# Antibody Fv against a Peptococcus simiae thioredoxin family protein

Target, possibly one domain of the protein: METVAFSEDYLEGTVLLFFAGEDCGLCNGMRMKTERVLADRDLRLMEVDLAAVPQLRGTFGVFSFPTLLLLQDGRELVRTAGFFDFGPLEKTLDALGL

Starting Fv (heavy chain H:, light chain L:, each numbered sequentially): VH: EVKLVESGGGLVKPGGSLKLSCAASGFTDDNSAYSWIRQTPEKRLEWVATIIPIWNLTYYPDSVKGRFTISKDNARNTLYLQMSSLRSGDTALYYCTRRSYLPGLKVVWGQGTTVTVSS VL: DVLMTQTPLSLPVSLGDQASISCRSSQSLLDSYGYNDLEWYLQKPGQSPKLLIYKASNRASGVPDRFSGSGSGTDFTLKISRVEAEDLGVYYCFQRKYPPYTFGSGTKLEIK

Backbone model:
């Protein structure tokens, strides 16, 4: 999972964004689970560096950690936070042929 | 066909203000990134501002931060650059640009509008 | 800020020659997915700049295949296999990995 401070690449195609905080006990577990659950999918998975660009928290409406956000062409399709529910995410990825 | 037409350039004194417009047409979505890029009299190209309208996200180089504001009126499909505290170093031909990532990268530039900052 | 150094500043050629233009960045433009955030633009006399190459090596739509981009990290090259009169103008490289986004100073391709 690549950490990205800011990128217009979030506008391009289908991308999955992971948001973590500094004192987030659940974040490491969910990061690893996300990578495992999505290992066989042809999908860009990126961790957003909120320390470098704090304004992105407001941009994407991220108010709790961890948060996982699926974008297509810059528009939100699916979001899950805390203890992730991968069901809606995987259903959406299947519908996209990913 | 995407078209961008800039307007609002002119002669202004140091410390003055000016608002540039960029009328955009020929597309139906707003998931693009829009920028102002200027060309100095020495022909150097300089990035000035970017807006991503779907996220209402703007950002600037330090050279103009706090003096310039990019905005977009989606109903009029018009990009703006509000400039204040103008300096002689802001003298340039100002282009607006649109970056579209579907399919592949497409970048459209307008013809530009000239800003001259002089006593 | 990322400094973009172009060489040469002026490149006199005869029509039909191969031309090669270099761009060097002060920081690596390579991401972890193997893409370089480097673009090439041509500004013909009296016109606005036009995109030729993006991600260091991908030709933009409508760009002839005599244009090719190569390189990675900090060193990039634009090649024109056979220069035509319509290729004359100023070539700029442009990095978009690190704001502020920065251009090279340009290379003027002209007839000797």
């Amino acid at each position: 999972m690549e950490t990205v401070a800011f990128s217009e690449d979030y506008l391009e195609g289908t991308v999955l964004l992971f948001f973590a905080g500094e004192d987030c006990g659940l974040c490491n577990g969910m990061r690893m689970k996300t990578e495992r659950v999505l290992a066989d999918r042809d999908l860009r998975l990126m961790e957003v560096d909120l320390a470098a660009v704090p304004q992105l928290r407001g941009t994407f409406g991220v108010f709790s950690f961890p948060t996982l956000l699926l974008l297509q062409d810059g528009r939100e399709l699916v979001r899950t936070a805390g203890f992730f529910d991968f069901g809606p995410l995987e259903k959406t990825l299947d519908a996209l042929g990913l | 066909e995407v078209k961008l037409v800039e307007s609002g350039g002119g002669l202004v004194k140091p410390g003055g203000s000016l608002k540039l417009s960029c009328a955009a047409s020929g597309f139906t979505d707003d998931n693009s990134a829009y920028s102002w890029i200027r060309q100095t009299p020495e022909k150097r190209l300089e990035w000035v501002a970017t807006i991503i309208p779907i996220w209402n996200l703007t950002y600037y180089p330090d050279s103009v931060k706090g003096r310039f504001t990019i905005s977009k009126d989606n109903a009029r499909n018009t990009l703006y650059l509000q400039m204040s505290s103008l300096r002689s170093g802001d003298t340039a031909l100002y282009y607006c640009t649109r970056r579209s990532y579907l399919p592949g990268l497409k970048v459209v530039w307008g013809q530009g509008t000239t800003v001259t900052v002089s006593s | 800020d990322v400094l973009m150094t172009q060489t040469p500043l002026s490149l006199p050629v005869s029509l039909g020659d191969q031309a090669s233009i270099s761009c060097r960045s002060s920081q690596s433009l390579l991401d972890s997915y193997g893409y370089n955030d480097l673009e090439w633009y041509l500004q013909k006399p009296g016109q606005s700049p036009k995109l030729l190459i993006y991600k260091a090596s991908n030709r933009a739509s409508g760009v002839p295949d005599r244009f090719s981009g190569s390189g990675s990290g900090t060193d990039f090259t634009l090649k024109i296999s056979r220069v035509e009169a319509e290729d004359l103008g100023v070539y700029y490289c442009f990095q978009r990995k690190y704001p502020p986004y920065t251009f090279g100073s340009g290379t003027k391709l002209e007839i000797k």

All structures, and all verdicts on whether an edit strengthened, weakened or maintained binding, came from computation rather than measurement.

## CDR-H2 and the light-chain loops

The first mutant paired H:L57V with L:R96S and ranked far below the starting design. H:L57 had rested against target F6, Q55 and L56, while L:R96 had formed a salt bridge with target E8. The mutant could not be placed reliably on the target, so its contacts were unknown. Removing a positive partner of E8 was a plausible cause, though the edits were not separated.

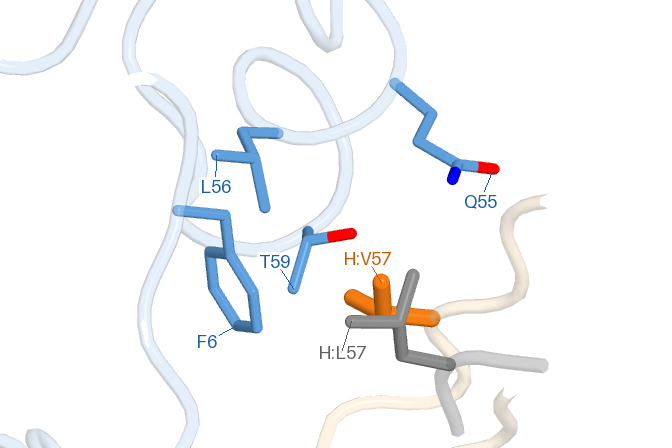
H:L57V beside target F6, Q55, L56 and T59, with the old side chain gray, the new one orange and target residues blue. These views use one predicted model apiece and draw its polar contacts as dashes; a bond that most other predictions lack is treated as absent in the text.

H:L57A with L:Y33R scored level with the start, which remained the running best. Alanine gave up the leucine's packing and only grazed target T59. L:R33 traded a hydrogen bond to the backbone of target L45 for packing against R44, a like charge. Elsewhere, L:P99 and L:Y101 met target F6, while the links from H:Y59 to target E8 and from L:K55 to target D9 disappeared. These gains and losses may have cancelled.

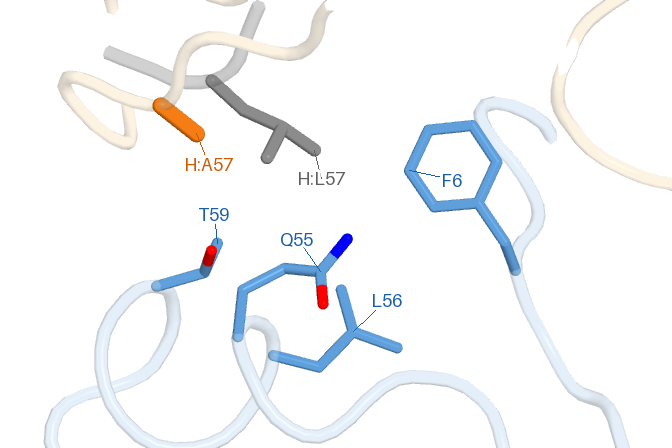
H:L57A with target F6, Q55, L56 and T59.

L:D31H brought a predicted gain and became the running best. The aspartate in CDR-L1 had sat close to another negative charge, target D9, whereas histidine only brushed target E2 and D9. L:Y35 gained a hydrogen bond to D9, and L:K55 moved its salt bridge from D9 to target E12. Easing repulsion beside this acidic stretch probably helped.

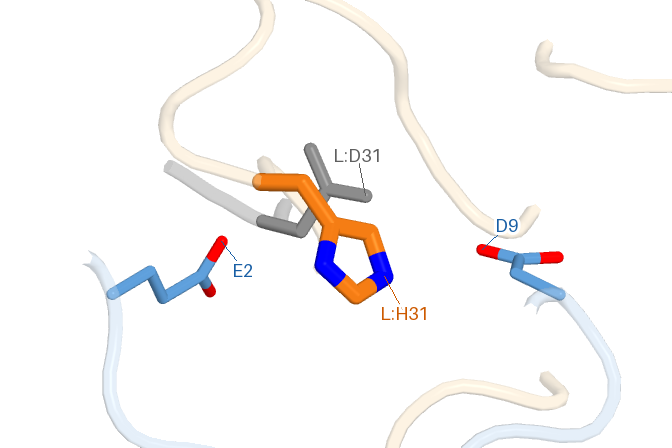
L:D31H near target E2 and D9.

Next door, L:S32T left the ranking essentially unchanged and was not kept. Serine already touched target E2 and hydrogen-bonded to it. Threonine, which also carries a hydroxyl, preserved both contacts and added a bond from its backbone without evident benefit.

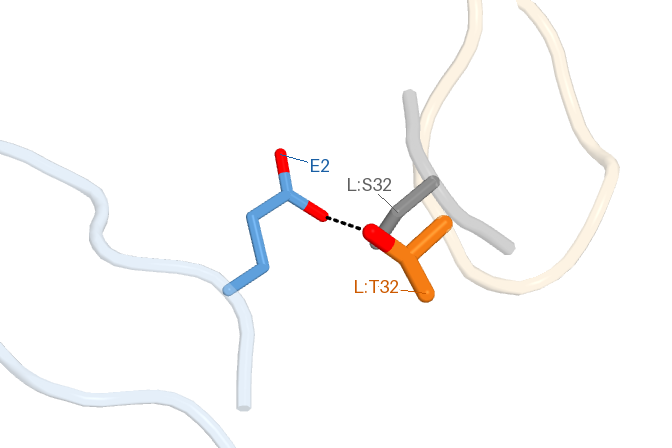
L:S32T beside target E2.

## The CDR3 loops and the target helix from S7 to L11

With H:Y101G, the modelled interaction got much weaker. This CDR-H3 tyrosine had hydrogen-bonded to target E8 and lain against L11 and E12; glycine kept only a faint contact with E12. New links from the H:T58 backbone to target Q55 and from L:K97 to target E2 did not compensate. The tyrosine seemed to matter because it offered both a broad ring and a polar tip.

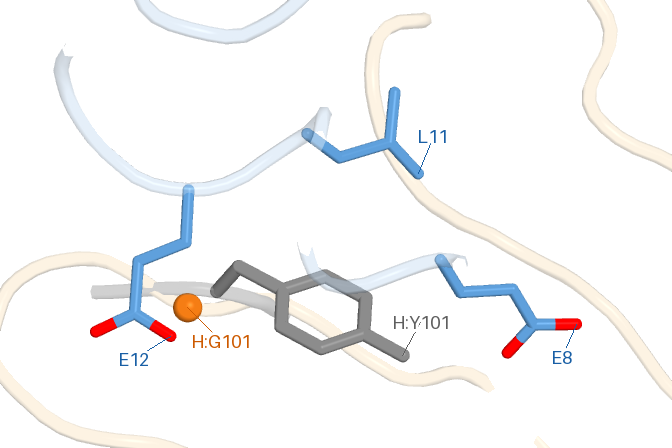
H:Y101G with target E8, L11 and E12.

H:Y101S combined with H:L102W scored far below the running best. Serine touched target E12 but reached neither E8 nor L11, and neither leucine nor tryptophan at H:102 held a lasting target contact. Given the glycine result, losing the tyrosine was the likelier cause: a hydroxyl on a short side chain apparently could not replace it.

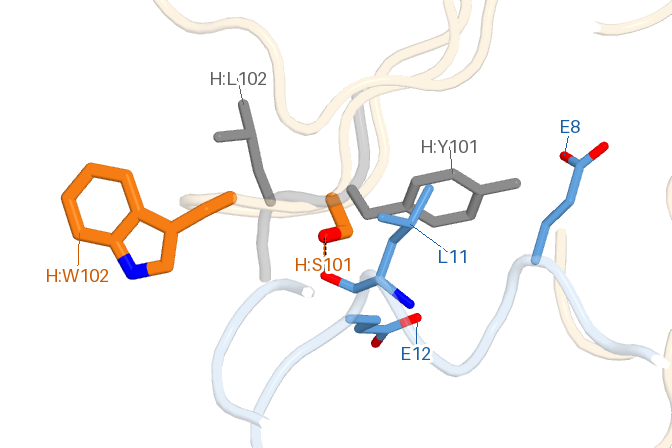
H:Y101S and H:L102W with target E8, L11 and E12.

The mutant carrying H:L102T and L:Y101L outperformed the running best in silico, and both edits were carried forward. In CDR-L3, L:Y101 had only skimmed target F6 and E8, whereas leucine packed against the F6 ring. H:T102 lightly touched target D73.

The heavy chain also resettled. H:A33 met target E8, H:T50 met F6, and H:I52 shifted from F6 to S7, while H:W55 lost its contact with F6 and its hydrogen bond to the target G74 backbone. A better nonpolar fit around F6 may have contributed, but neither edit was tested alone.

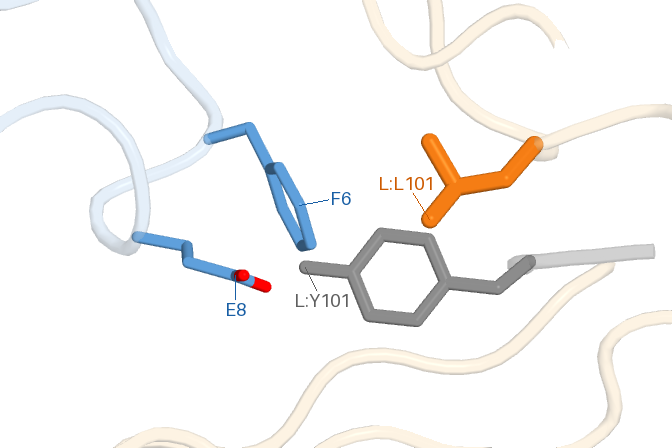
L:Y101L beside target F6 and E8.

Pairing H:Y59M with H:Y101N produced a large predicted loss. H:Y59 had hydrogen-bonded to the backbone of target A5 and S7 and to the S7 side chain. Methionine lay against target F6 and V53 but made none of those bonds. H:N101 bonded to target E12 and packed against it, leaving E8 and L11. Other contacts shifted in both directions, and either tyrosine's removal could have been costly.

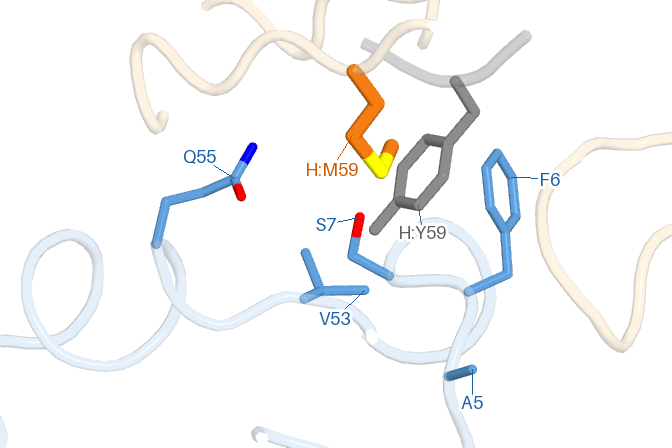
H:Y59M among target A5, F6, S7, V53 and Q55.

## The target's nonpolar patches and their rim

H:W55A together with L:D31M ranked far lower than the running best. The CDR-H2 tryptophan had spanned a largely nonpolar patch of target S7, Y10, L11, T59, F60, L71 and G74. The light-chain edit, L:H31M relative to the running best, removed a histidine that by then hydrogen-bonded to target E2. No dependable arrangement of the complex emerged. Alanine could hardly cover the same surface as tryptophan, a likely explanation, although the methionine's share remained unknown.

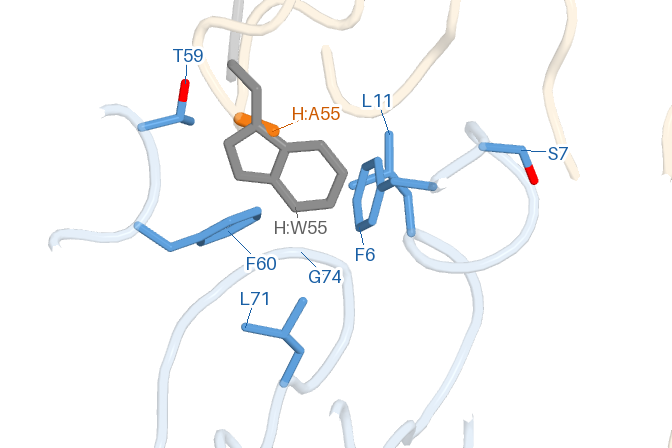
H:W55A with target F6, S7, L11, T59, F60, L71 and G74.

H:S32V plus L:Y33H made no appreciable difference to the ranking, and neither was retained. Valine in CDR-H1 barely reached target L11, just as serine had. Histidine kept the tyrosine's packing against target R44 and added a hydrogen bond to the L45 backbone, while H:N31 gained packing against target D73. The extra contacts brought no clear advantage.

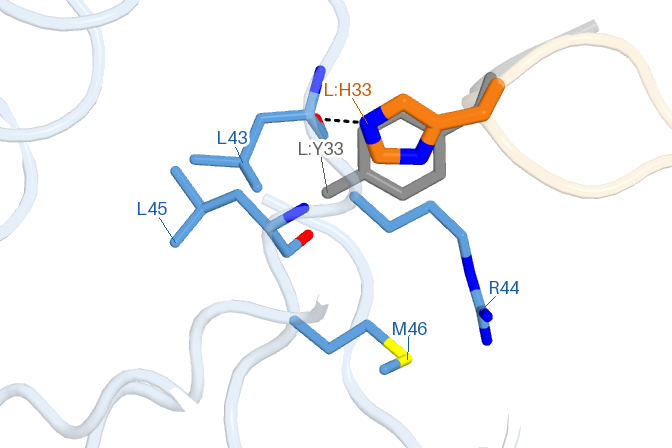
L:Y33H alongside target L43, R44, L45 and M46.

With H:P103G and L:P99L, the modelled interaction got stronger, and this mutant became the running best. H:103 had no persistent target contact before or after, and L:99 lay against target F6 as either proline or leucine. The contacts therefore did not explain the gain. Replacing the prolines may have let the loops settle differently, but neither edit could be credited separately.

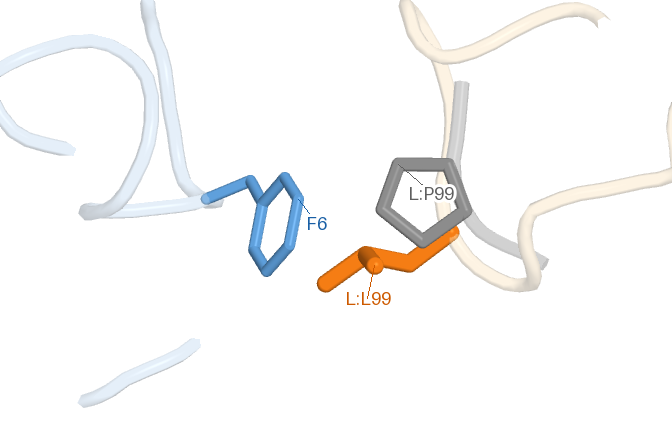
L:P99L against target F6.

## CDR-H2 around target S7

H:I52A underperformed the running best in silico by a wide margin. Isoleucine had fitted against target S7, E8 and L11, whereas alanine scarcely reached L11. H:I54 also lost target L11, H:L57 lost T59, and H:N31 lost its bond to the D73 backbone. New contacts, including a salt bridge from H:D30 to target R75, did not offset this. The isoleucine's bulk appeared to seat the loop on the helix.

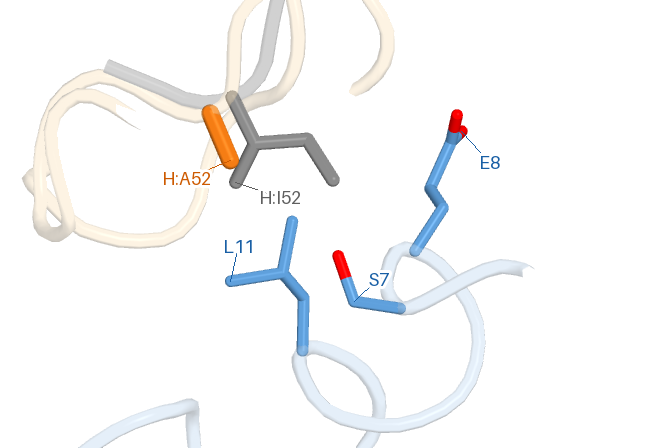
H:I52A beside target S7, E8 and L11.

At the same position, H:I52P scored far below the running best. The model gave no trustworthy pose to compare with isoleucine's packing on the helix. Proline, like alanine, lacks that branched side chain, and its backbone constraint may also have distorted the loop.

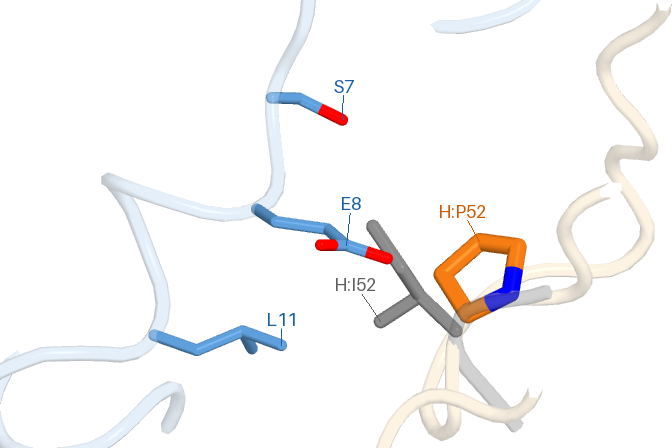
H:I52P with target S7, E8 and L11.

H:L57S ranked about even with the running best and was not adopted. Serine exchanged leucine's packing against target Q55, L56 and T59 for a hydrogen bond to S7. H:I52 lost its contact with S7, and L:Y33 gained a bond to the target L45 backbone. Leucine thus seemed dispensable, which pointed to L:R96S as the likelier problem in the first mutant, although valine was never tested alone.

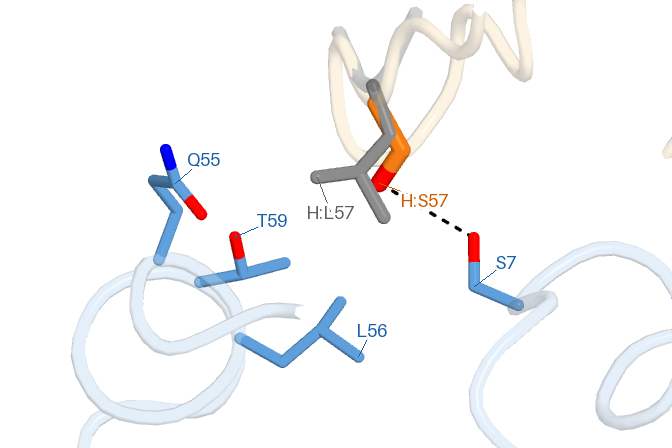
H:L57S near target S7, Q55, L56 and T59.

Combining H:I52Q with H:Y101K led to a large predicted loss. Both original side chains had packed against target E8 and L11, and the mutant's placement was too uncertain to assign contacts. Lysine might seem suited to an acidic helix, but these flexible polar side chains probably could not reproduce the shapes of isoleucine and tyrosine.

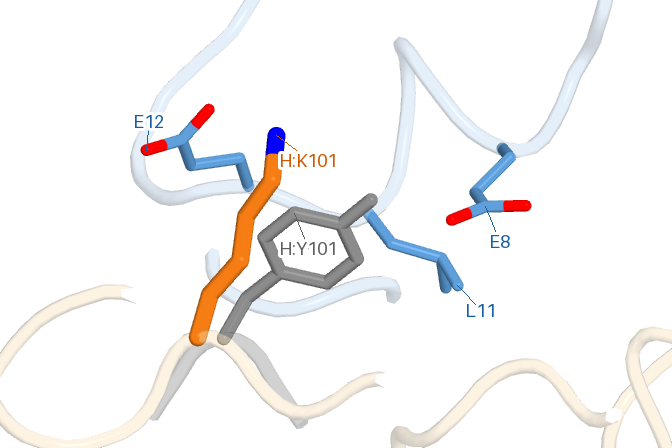
H:Y101K, laid onto the earlier design's pose, with target E8, L11 and E12.

## The whole interface

The best design carried H:L102T, H:P103G, L:D31H, L:P99L and L:Y101L. It ranked far above the start, and its interface was predicted with confidence.

Final Fv: VH: EVKLVESGGGLVKPGGSLKLSCAASGFTDDNSAYSWIRQTPEKRLEWVATIIPIWNLTYYPDSVKGRFTISKDNARNTLYLQMSSLRSGDTALYYCTRRSYTGGLKVVWGQGTTVTVSS VL: DVLMTQTPLSLPVSLGDQASISCRSSQSLLHSYGYNDLEWYLQKPGQSPKLLIYKASNRASGVPDRFSGSGSGTDFTLKISRVEAEDLGVYYCFQRKYLPLTFGSGTKLEIK

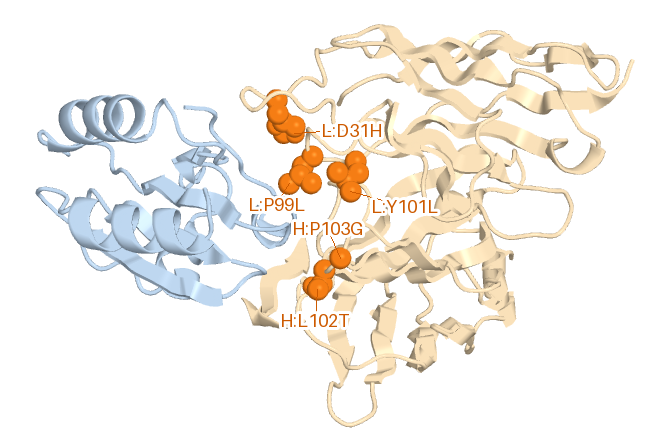
The final complex, with the target pale blue, the binder pale orange and side chains that differ from the start as orange spheres.

The predictions favored a heavy-chain core fitted around target L11, with a branched nonpolar side chain at H:52 and tyrosine at H:101, each supported by single edits. Paired edits also suggested keeping a large aromatic at H:55, a hydrogen-bonding tyrosine at H:59, and arginine at L:96, which joined H:R99 in countering target E8.

Around that core, they favored histidine over aspartate at L:31, near target E2 and D9. Leucines at L:99 and L:101 lay against target F6, though their predicted gains were shared with H:G103 and H:T102, respectively. H:32, H:57, L:32 and L:33 appeared more tolerant of change. The main things to avoid, by these predictions, were negative charge at L:31, alanine or proline at H:52, and replacements that stripped aromatic packing or polar partners from the target helix.